# Tuning an antibody Fv against a DUF3310 protein

The target is a DUF3310 domain-containing protein from unclassified Caudoviricetes: MNKDMVNHPSHYNKGKYEVIDVIEDWRLGFSLGNAIKYIARCEHKGNKKQDLEKAMFYVKRFYEKQIQEPLHEEGYNIKLENVLNDWGLSPMLTLSIYYIYRYALGLEHINIMIEVHRLLSIESEKEE

The starting binder is an antibody Fv with heavy and light variable domains: VH: QVQLVESGGGVVQPGRSLRLSCAASGFTISDYPTHWVRQTTGKGLEWVAIITAYESNKYYADSVKGRLTISRDNSKNTLYLQMNSLRVEDTALYYCARETKLPNSPYSQIDIWGQGTMVTVSS VL: DIQMTQSPSTLSASVGDRVTITCRASQSIFNILAWYQQKPGKAPNLLIYKASNLQSGVPSRFSGSGSGTEFTLTISSLQPDDFATYYCQQELELITFGQGTRVEIK

Predicted starting complex, target first:
Amino acid sequence: MNKDMVNHPSHYNKGKYEVIDVIEDWRLGFSLGNAIKYIARCEHKGNKKQDLEKAMFYVKRFYEKQIQEPLHEEGYNIKLENVLNDWGLSPMLTLSIYYIYRYALGLEHINIMIEVHRLLSIESEKEE
Amino acid sequence: QVQLVESGGGVVQPGRSLRLSCAASGFTISDYPTHWVRQTTGKGLEWVAIITAYESNKYYADSVKGRLTISRDNSKNTLYLQMNSLRVEDTALYYCARETKLPNSPYSQIDIWGQGTMVTVSS
Amino acid sequence: DIQMTQSPSTLSASVGDRVTITCRASQSIFNILAWYQQKPGKAPNLLIYKASNLQSGVPSRFSGSGSGTEFTLTISSLQPDDFATYYCQQELELITFGQGTRVEIK
């Protein structure tokens, strides 16, 4: 169920996507779900570098542990393009979410997480 | 030498079925995402479907959902497109294509194409 | 749904000309764009991936640029072998091709 209709009535919330709803719709597990959470919040919570370091930790954990997540044969109800337009993140953060999404669909090998980690690292260094 | 060879095209009446094959050589077909892409003179290239490498997830263009089915037989190293309830609009040259993973990068891109097999749907 | 629109649809040029083909996405696709060349009677060939990266074996006269919604394929000095149809392709959400740009001899 999409929580947008409960917490953000449709007449006030065109295109707004809550992080927890995206994580649940894309059926992400603990590590990738936390990665998405910290990526999505990092520009809003006052410590972007620390949030990105947390996202990087979960991406690295996922890859190094070779975590298996169930793949889904169907697409998701929440389309990537709508999330990216709603969240308006920087290019590196947006590409990171894109690759996690493609991995969840089975369109990328787990090695894509090396690239996600690299993108997040580049973005975190901009906060010096 | 990496190669894809399509076959099974032909002339069929609307509403009928046709199965296209794509034989892979020089690589193991299950190791790469593979696609069907079709082409007409009026619309150019149109992506049809993908089957993923490891888990065999399948995704389709909206225009073909429910009528066309992509599949793979790993023992024959062959990709298939089952085409049901064919329409005149499905008339096209059908390519199979493979993604290639780029060196020192997790990126992949459609890079290897077959020669195509022609499907004509007409009364 | 992400639509890709190429401009122009047909382009007449002479050998040695600088040729520019543009591709517009209906929304930002960042740099997730590829360019393909197709000669008559042949399968498409990959030229450019991720907007600006030249595929192995592609002559250096080809270059790609752009990000977001606007992308350009440039041929710095057109050669006889370059008379072909060119397609852009997005892969942000599945796959969509542009309608193609046919480059023909003037």

The site is a largely helical surface. The light chain faces target residues from Lys79 to Arg102, while the heavy chain reaches the loops around Leu71 and Leu107 and the helix carrying Ile112 and Glu115.

Binder residues are labelled heavy or light, and numbering runs sequentially along each chain. Every structure and binding outcome here is computed rather than measured. Each variant is built on the current lead, initially the starting design, and compared with it.

## Heavy Ile50→Ser and light Glu93→Ile

With heavy Ile50→Ser and light Glu93→Ile, computed binding goes down sharply, and both are discarded. Originally, heavy Ile50 rests against target Leu107 and light Glu93 hydrogen-bonds to target Tyr101. Serine offers little hydrophobic surface, and an isoleucine side chain cannot hydrogen-bond, so either mutation could be responsible. The variant yields no reliable bound structure to inspect.

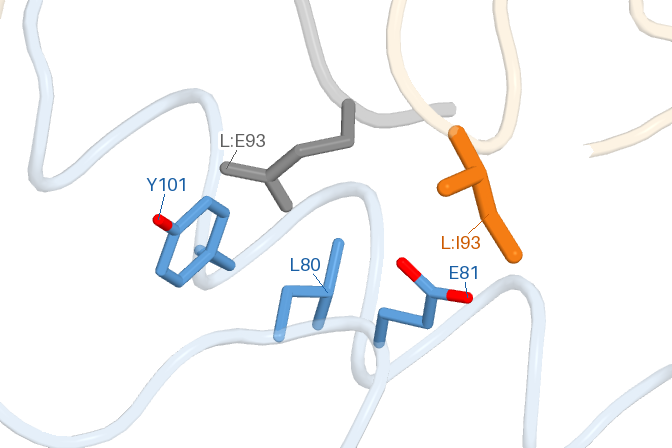
Light Glu93→Ile near target Leu80, Glu81 and Tyr101, with the old side chain gray, the new one orange and target residues blue. Each close-up shows one of several predicted models, with close polar atoms joined by dashes; the text goes by what most predictions agree on, which may be fewer bonds.

## Light Phe30→Ile

Light Phe30→Ile is predicted to boost binding, and this variant becomes the current lead. Phenylalanine lies against target Thr94, whereas isoleucine reaches both Thr94 and Leu95, suggesting that its branched shape fits this helix better. Elsewhere, light Gln27 and Glu93 gain hydrogen bonds to the backbone of target Glu81, although heavy Tyr107 lets go of target Glu115.

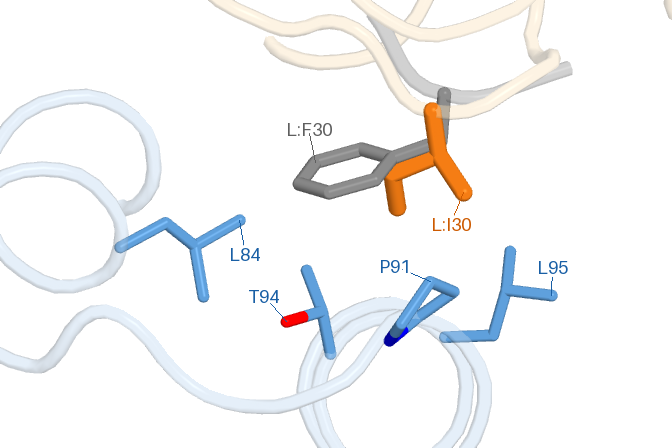
Light Phe30→Ile beside target Pro91, Thr94 and Leu95.

## Heavy Ser108→Leu and light Leu92→Tyr

Pairing heavy Ser108→Leu with light Leu92→Tyr is predicted to diminish binding greatly, so the lead stands. Heavy Ser108 has no stable target contact, and leucine only grazes the target's Leu107 to His109 loop. Light Leu92 nestles among target Leu80, Leu84 and Tyr98, and tyrosine gives up Leu80. The salt bridge from light Asp1 to target Lys79 also disappears.

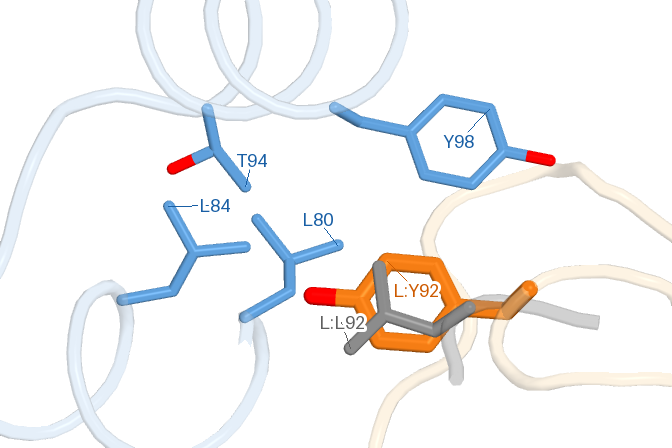
Light Leu92→Tyr among target Leu80, Leu84 and Tyr98.

## Heavy Pro33→Asn and Tyr54→Arg

When heavy Pro33→Asn and Tyr54→Arg arrive together, computed binding goes up, and both join the lead. Neither original residue engages the target consistently. Now heavy Asn33 hydrogen-bonds to the backbone of target Leu107, while heavy Arg54 bonds to the backbones of target Tyr103 and Glu108 and lies against Tyr103 and Gly106. The exposed backbone here seems to welcome polar partners, though the credit cannot be divided between the mutations.

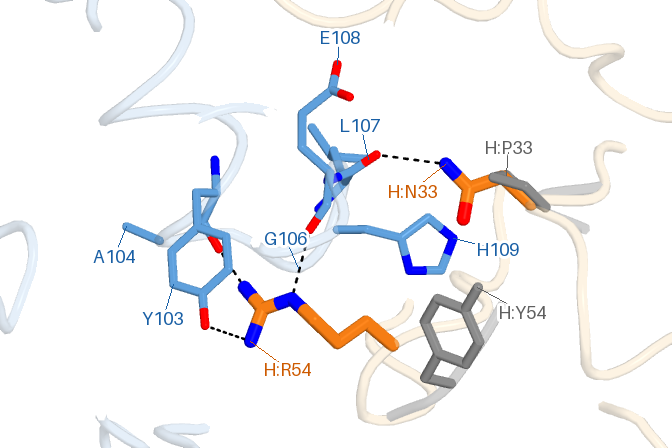
Heavy Tyr54→Arg and Pro33→Asn near target Tyr103, Gly106, Leu107 and Glu108.

## Heavy Lys101→Arg and light Leu92→Tyr

Heavy Lys101→Arg plus light Leu92→Tyr is predicted to diminish binding, and neither is kept. The arginine merely brushes target His109, where lysine has no lasting contact. Light Tyr92 holds on to target Tyr98 but loses Leu80 and Leu84, and light Ile2 and Gln27 come away from target Glu81.

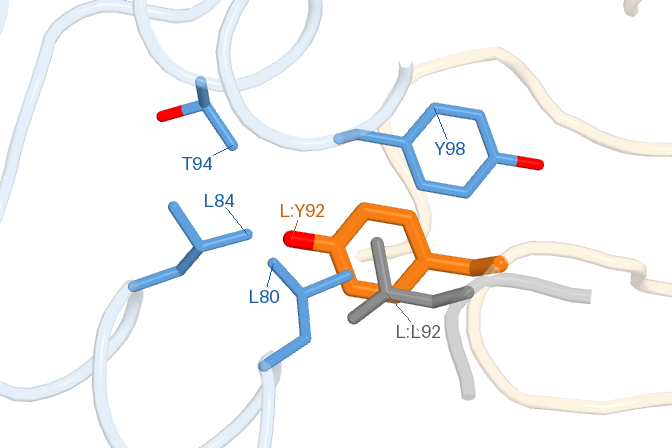
Light Leu92→Tyr with target Leu80, Leu84, Thr94 and Tyr98.

## Light Leu92→Tyr

With light Leu92→Tyr alone, computed binding goes down, so leucine stays. Contact with target Leu80 is lost again, as is the hold of light Ile2 and Gln27 on target Glu81. This isolates the tyrosine as a liability. A plausible reason is that its large, rigid ring fits the hydrophobic patch poorly and displaces its neighbours.

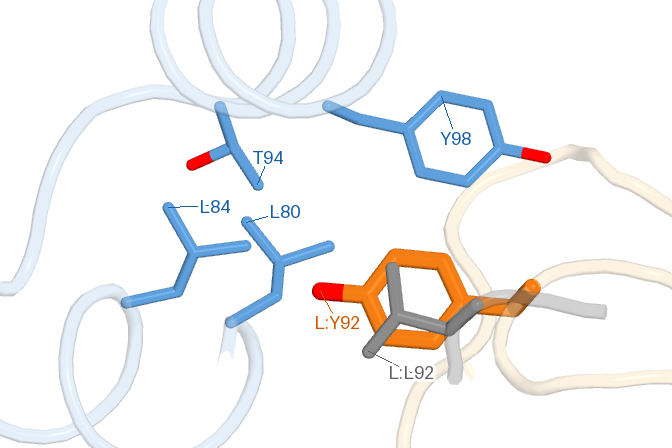
Light Leu92→Tyr facing target Leu80, Leu84 and Tyr98.

## Light Asn31→Lys and Ile32→Tyr

Combining light Asn31→Lys and Ile32→Tyr sends computed binding steeply down, leaving the lead unchanged. Lysine loses asparagine's faint contact with target Leu95, while tyrosine meets target Leu95 and Tyr98 just as isoleucine does. Farther away, heavy Tyr59 separates from target Leu107, and heavy Pro106 and Tyr107 from target Ile112. The bulkier ring may shift the whole Fv, but the lysine could also contribute.

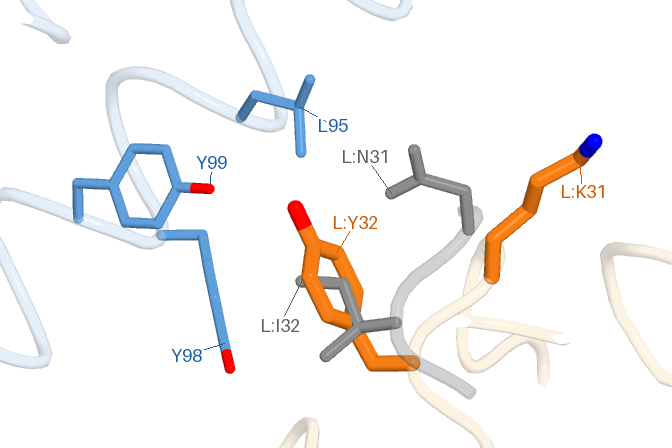
Light Ile32→Tyr and Asn31→Lys near target Leu95, Tyr98 and Tyr99.

## Heavy Tyr59→Leu

Heavy Tyr59→Leu leaves computed binding about level and is not adopted. Tyrosine hydrogen-bonds to the backbone of target Leu105 and leans on Leu105 and Leu107. Leucine retains only the packing against Leu105, which suggests that the other interactions are dispensable.

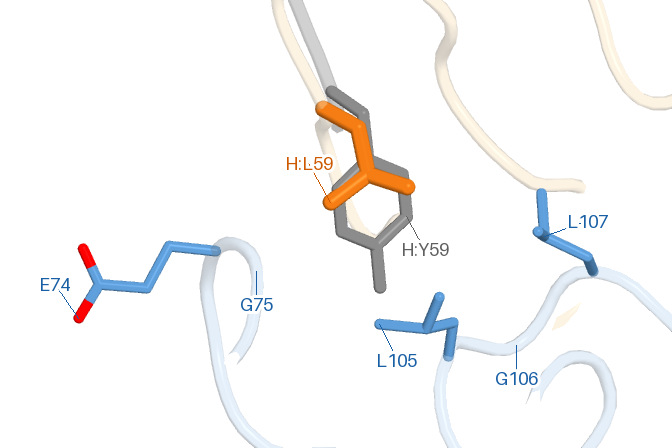
Heavy Tyr59→Leu beside target Leu105, Gly106 and Leu107.

## Heavy Glu55→Gly, Asn57→Arg and Tyr107→Phe, with light Ile95→Tyr

Together, heavy Glu55→Gly, Asn57→Arg and Tyr107→Phe and light Ile95→Tyr are predicted to boost binding, and all four enter the lead. Heavy Gly55 largely withdraws from target Leu71. Heavy Arg57 stays against Leu71, extends to target Tyr76, and hydrogen-bonds to the backbone of target His72 in place of Leu105.

Heavy Phe107 keeps its ring against target Tyr99, Ile112 and Glu115, without the old hydrogen bond to Glu115. Light Tyr95 turns an idle position into a hydrogen-bond partner for target Arg102, which loses its salt bridge to light Glu91. The longer reach of the new arginine and tyrosine may explain the gain, but no mutation is isolated.

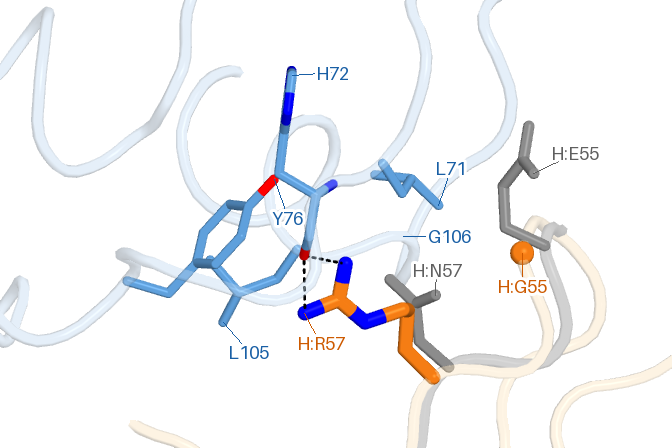
Heavy Asn57→Arg and Glu55→Gly near target Leu71, His72 and Tyr76.

## Heavy Arg54→Met, Arg57→Leu and Phe107→Met, with light Ile32→Trp

This variant carries heavy Arg54→Met, Arg57→Leu and Phe107→Met alongside light Ile32→Trp. Computed binding goes down, and the set is dropped. The newcomers all find surfaces to rest on: heavy Met107 spreads to target Tyr98, Arg102 and Glu108 while leaving Ile112 and Glu115, and light Trp32 adds target Tyr99.

However, the arginines' hydrogen bonds to the target backbone at His72, Tyr103 and Glu108 vanish, as does the bond from light Tyr95 to target Arg102. Hydrophobic contact apparently fails to make up for these polar links.

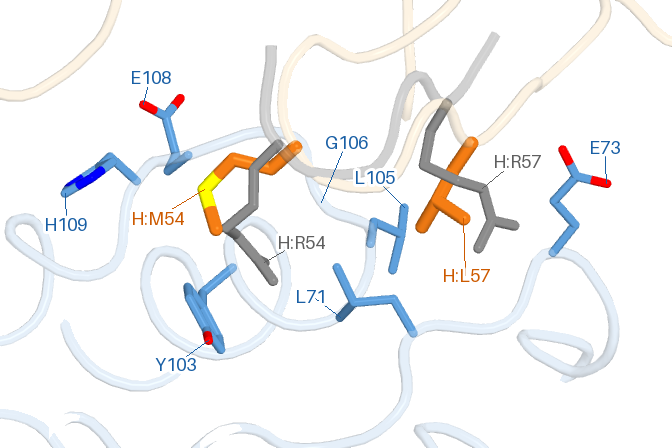
Heavy Arg54→Met and Arg57→Leu near target Leu71, Tyr103, Leu105 and His109.

## Light Ile32→Leu

Light Ile32→Leu makes little difference to computed binding, so isoleucine remains. Both isomers sit against target Leu95 and Tyr98, and the patch seems indifferent to where the side chain branches.

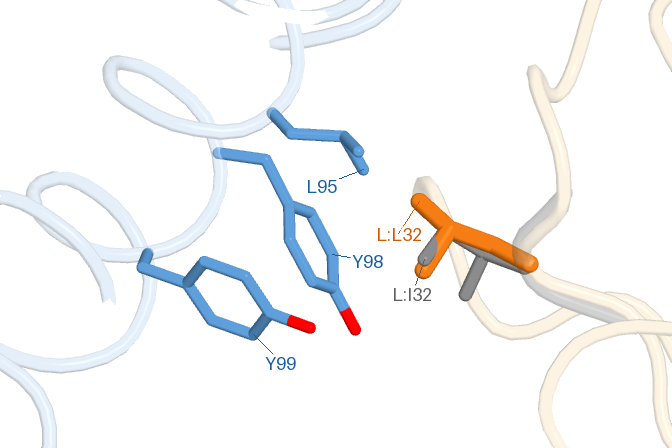
Light Ile32→Leu beside target Leu95, Tyr98 and Tyr99.

## Heavy Asp31→Glu

After heavy Asp31→Glu, computed binding holds steady, and the lead stays as it is. Aspartate only skims target His109, and glutamate finds no regular partner, as might be expected at the rim of an interface.

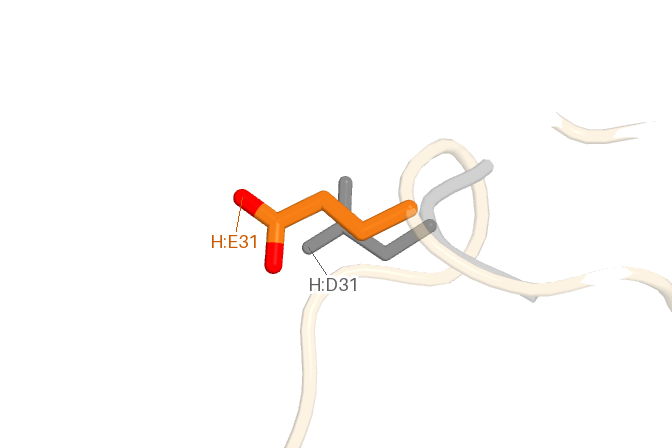
Heavy Asp31→Glu, with no target residue close enough to be drawn.

## Heavy Gly55→Arg and light Ile32→Leu

Heavy Gly55→Arg with light Ile32→Leu is predicted to leave binding much the same, and neither is carried forward. The leucine again preserves contact with target Leu95 and Tyr98. The arginine settles against target Leu71 and hydrogen-bonds to the backbone of target Glu69. The contacts do not explain why these additions bring no benefit.

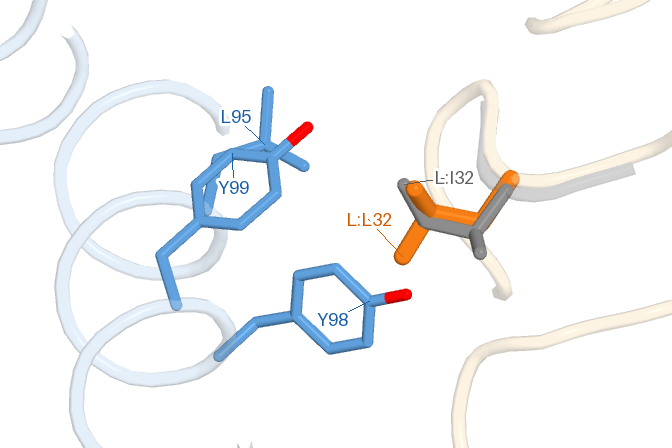
Light Ile32→Leu with target Leu95, Tyr98 and Tyr99.

## Light Leu92→Val

With light Leu92→Val, computed binding is essentially unchanged, and the lead keeps leucine. The shorter valine makes only glancing contact with target Leu80, Leu84, Tyr98 and Tyr101. Since looser packing is tolerated, tyrosine's earlier cost probably reflects its bulk more than the missing Leu80 contact.

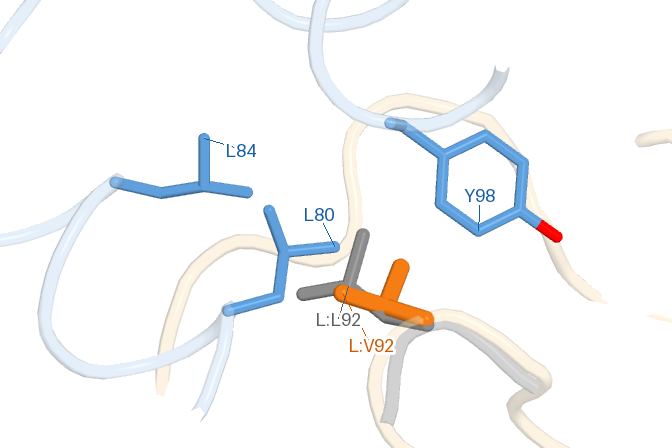
Light Leu92→Val among target Leu80, Leu84 and Tyr98.

## Heavy Asn33→Pro and Arg57→Asn, with light Glu91→Asp and Leu92→Phe

Heavy Asn33→Pro and Arg57→Asn, combined with light Glu91→Asp and Leu92→Phe, are predicted to diminish binding severely, and none is retained. Proline loses the hydrogen bond to target Leu107. Heavy Asn57 still bonds to target His72 but no longer covers Leu71 and Tyr76, and heavy Arg54 slips off target Tyr103.

Light Asp91 preserves the backbone hydrogen bond to target Tyr98, while light Phe92, like tyrosine, misses target Leu80. Several of these changes could share the blame.

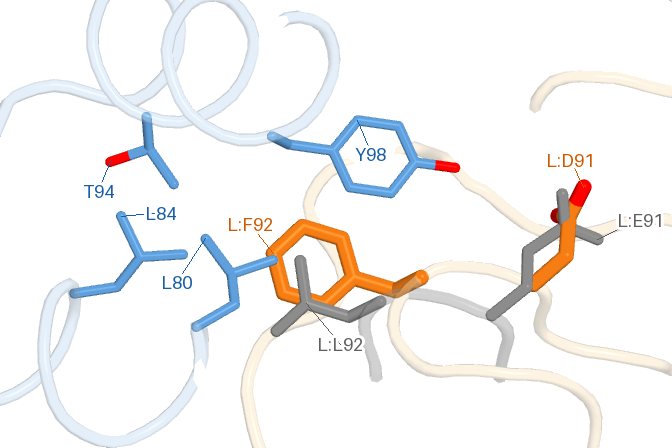
Light Leu92→Phe and Glu91→Asp near target Leu80, Leu84 and Tyr98.

## Light Ile30→Tyr

Light Ile30→Tyr barely moves computed binding, so isoleucine stays. Isoleucine covers target Pro91, Thr94 and Leu95. Tyrosine instead lies against target Leu84 and Thr94, hydrogen-bonding to Asn85 and the Leu84 backbone. Those bonds may be why this ring matches isoleucine when phenylalanine, lacking the hydroxyl, does not.

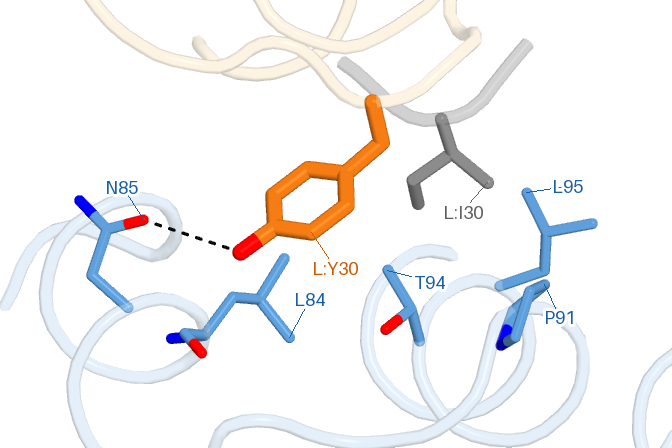
Light Ile30→Tyr near target Leu84, Asn85, Pro91, Thr94 and Leu95.

## The final design

The best design carries heavy Pro33→Asn, Tyr54→Arg, Glu55→Gly, Asn57→Arg and Tyr107→Phe, plus light Phe30→Ile and Ile95→Tyr. Its computed binding is far above that of the starting Fv, and its interface is predicted with confidence.

Its sequence is: VH: QVQLVESGGGVVQPGRSLRLSCAASGFTISDYNTHWVRQTTGKGLEWVAIITARGSRKYYADSVKGRLTISRDNSKNTLYLQMNSLRVEDTALYYCARETKLPNSPFSQIDIWGQGTMVTVSS VL: DIQMTQSPSTLSASVGDRVTITCRASQSIINILAWYQQKPGKAPNLLIYKASNLQSGVPSRFSGSGSGTEFTLTISSLQPDDFATYYCQQELELYTFGQGTRVEIK

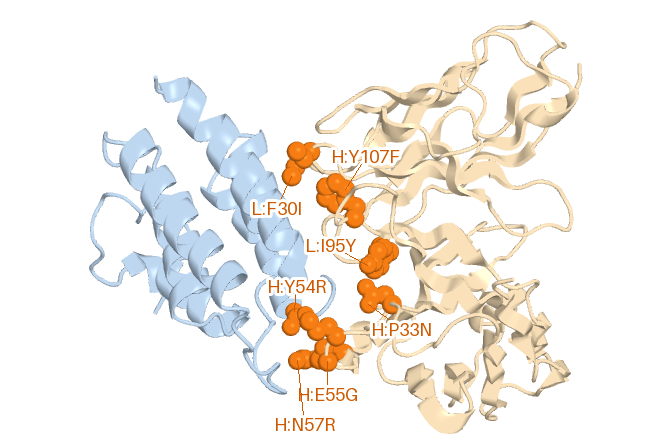
The final complex, with the target pale blue, the binder pale orange and side chains that differ from the start as orange spheres.

## What this target wants from a binder

Along the target's loops, the predictions favor polar side chains that reach the backbone: heavy Asn33 at target Leu107, heavy Arg54 at target Glu108 and nearby Tyr103, and heavy Arg57 at target His72. The evidence for these comes from grouped mutations. Hydrophobic contacts accompany them, with heavy Ile50 on target Leu107 and heavy Phe107 against target Tyr99 and Ile112.

On the helices, the predictions favor medium-sized aliphatic residues at light positions 30, 32 and 92, facing target Leu80, Leu84, Thr94, Leu95 and Tyr98. Light Tyr30, Leu32 and Val92 are comparable alternatives. Beside them, light Glu93 and Tyr95 supply hydrogen bonds to target Tyr101 and Arg102, respectively. Heavy positions 31, 55 and 59 appear more forgiving.

The clearest thing to avoid is tyrosine at light 92. With less certainty, because the mutations come in combinations, the predictions also disfavor phenylalanine there, large rings at light 32, hydrophobic replacements for heavy Arg54 and Arg57, and giving up heavy Ile50 and light Glu93 together.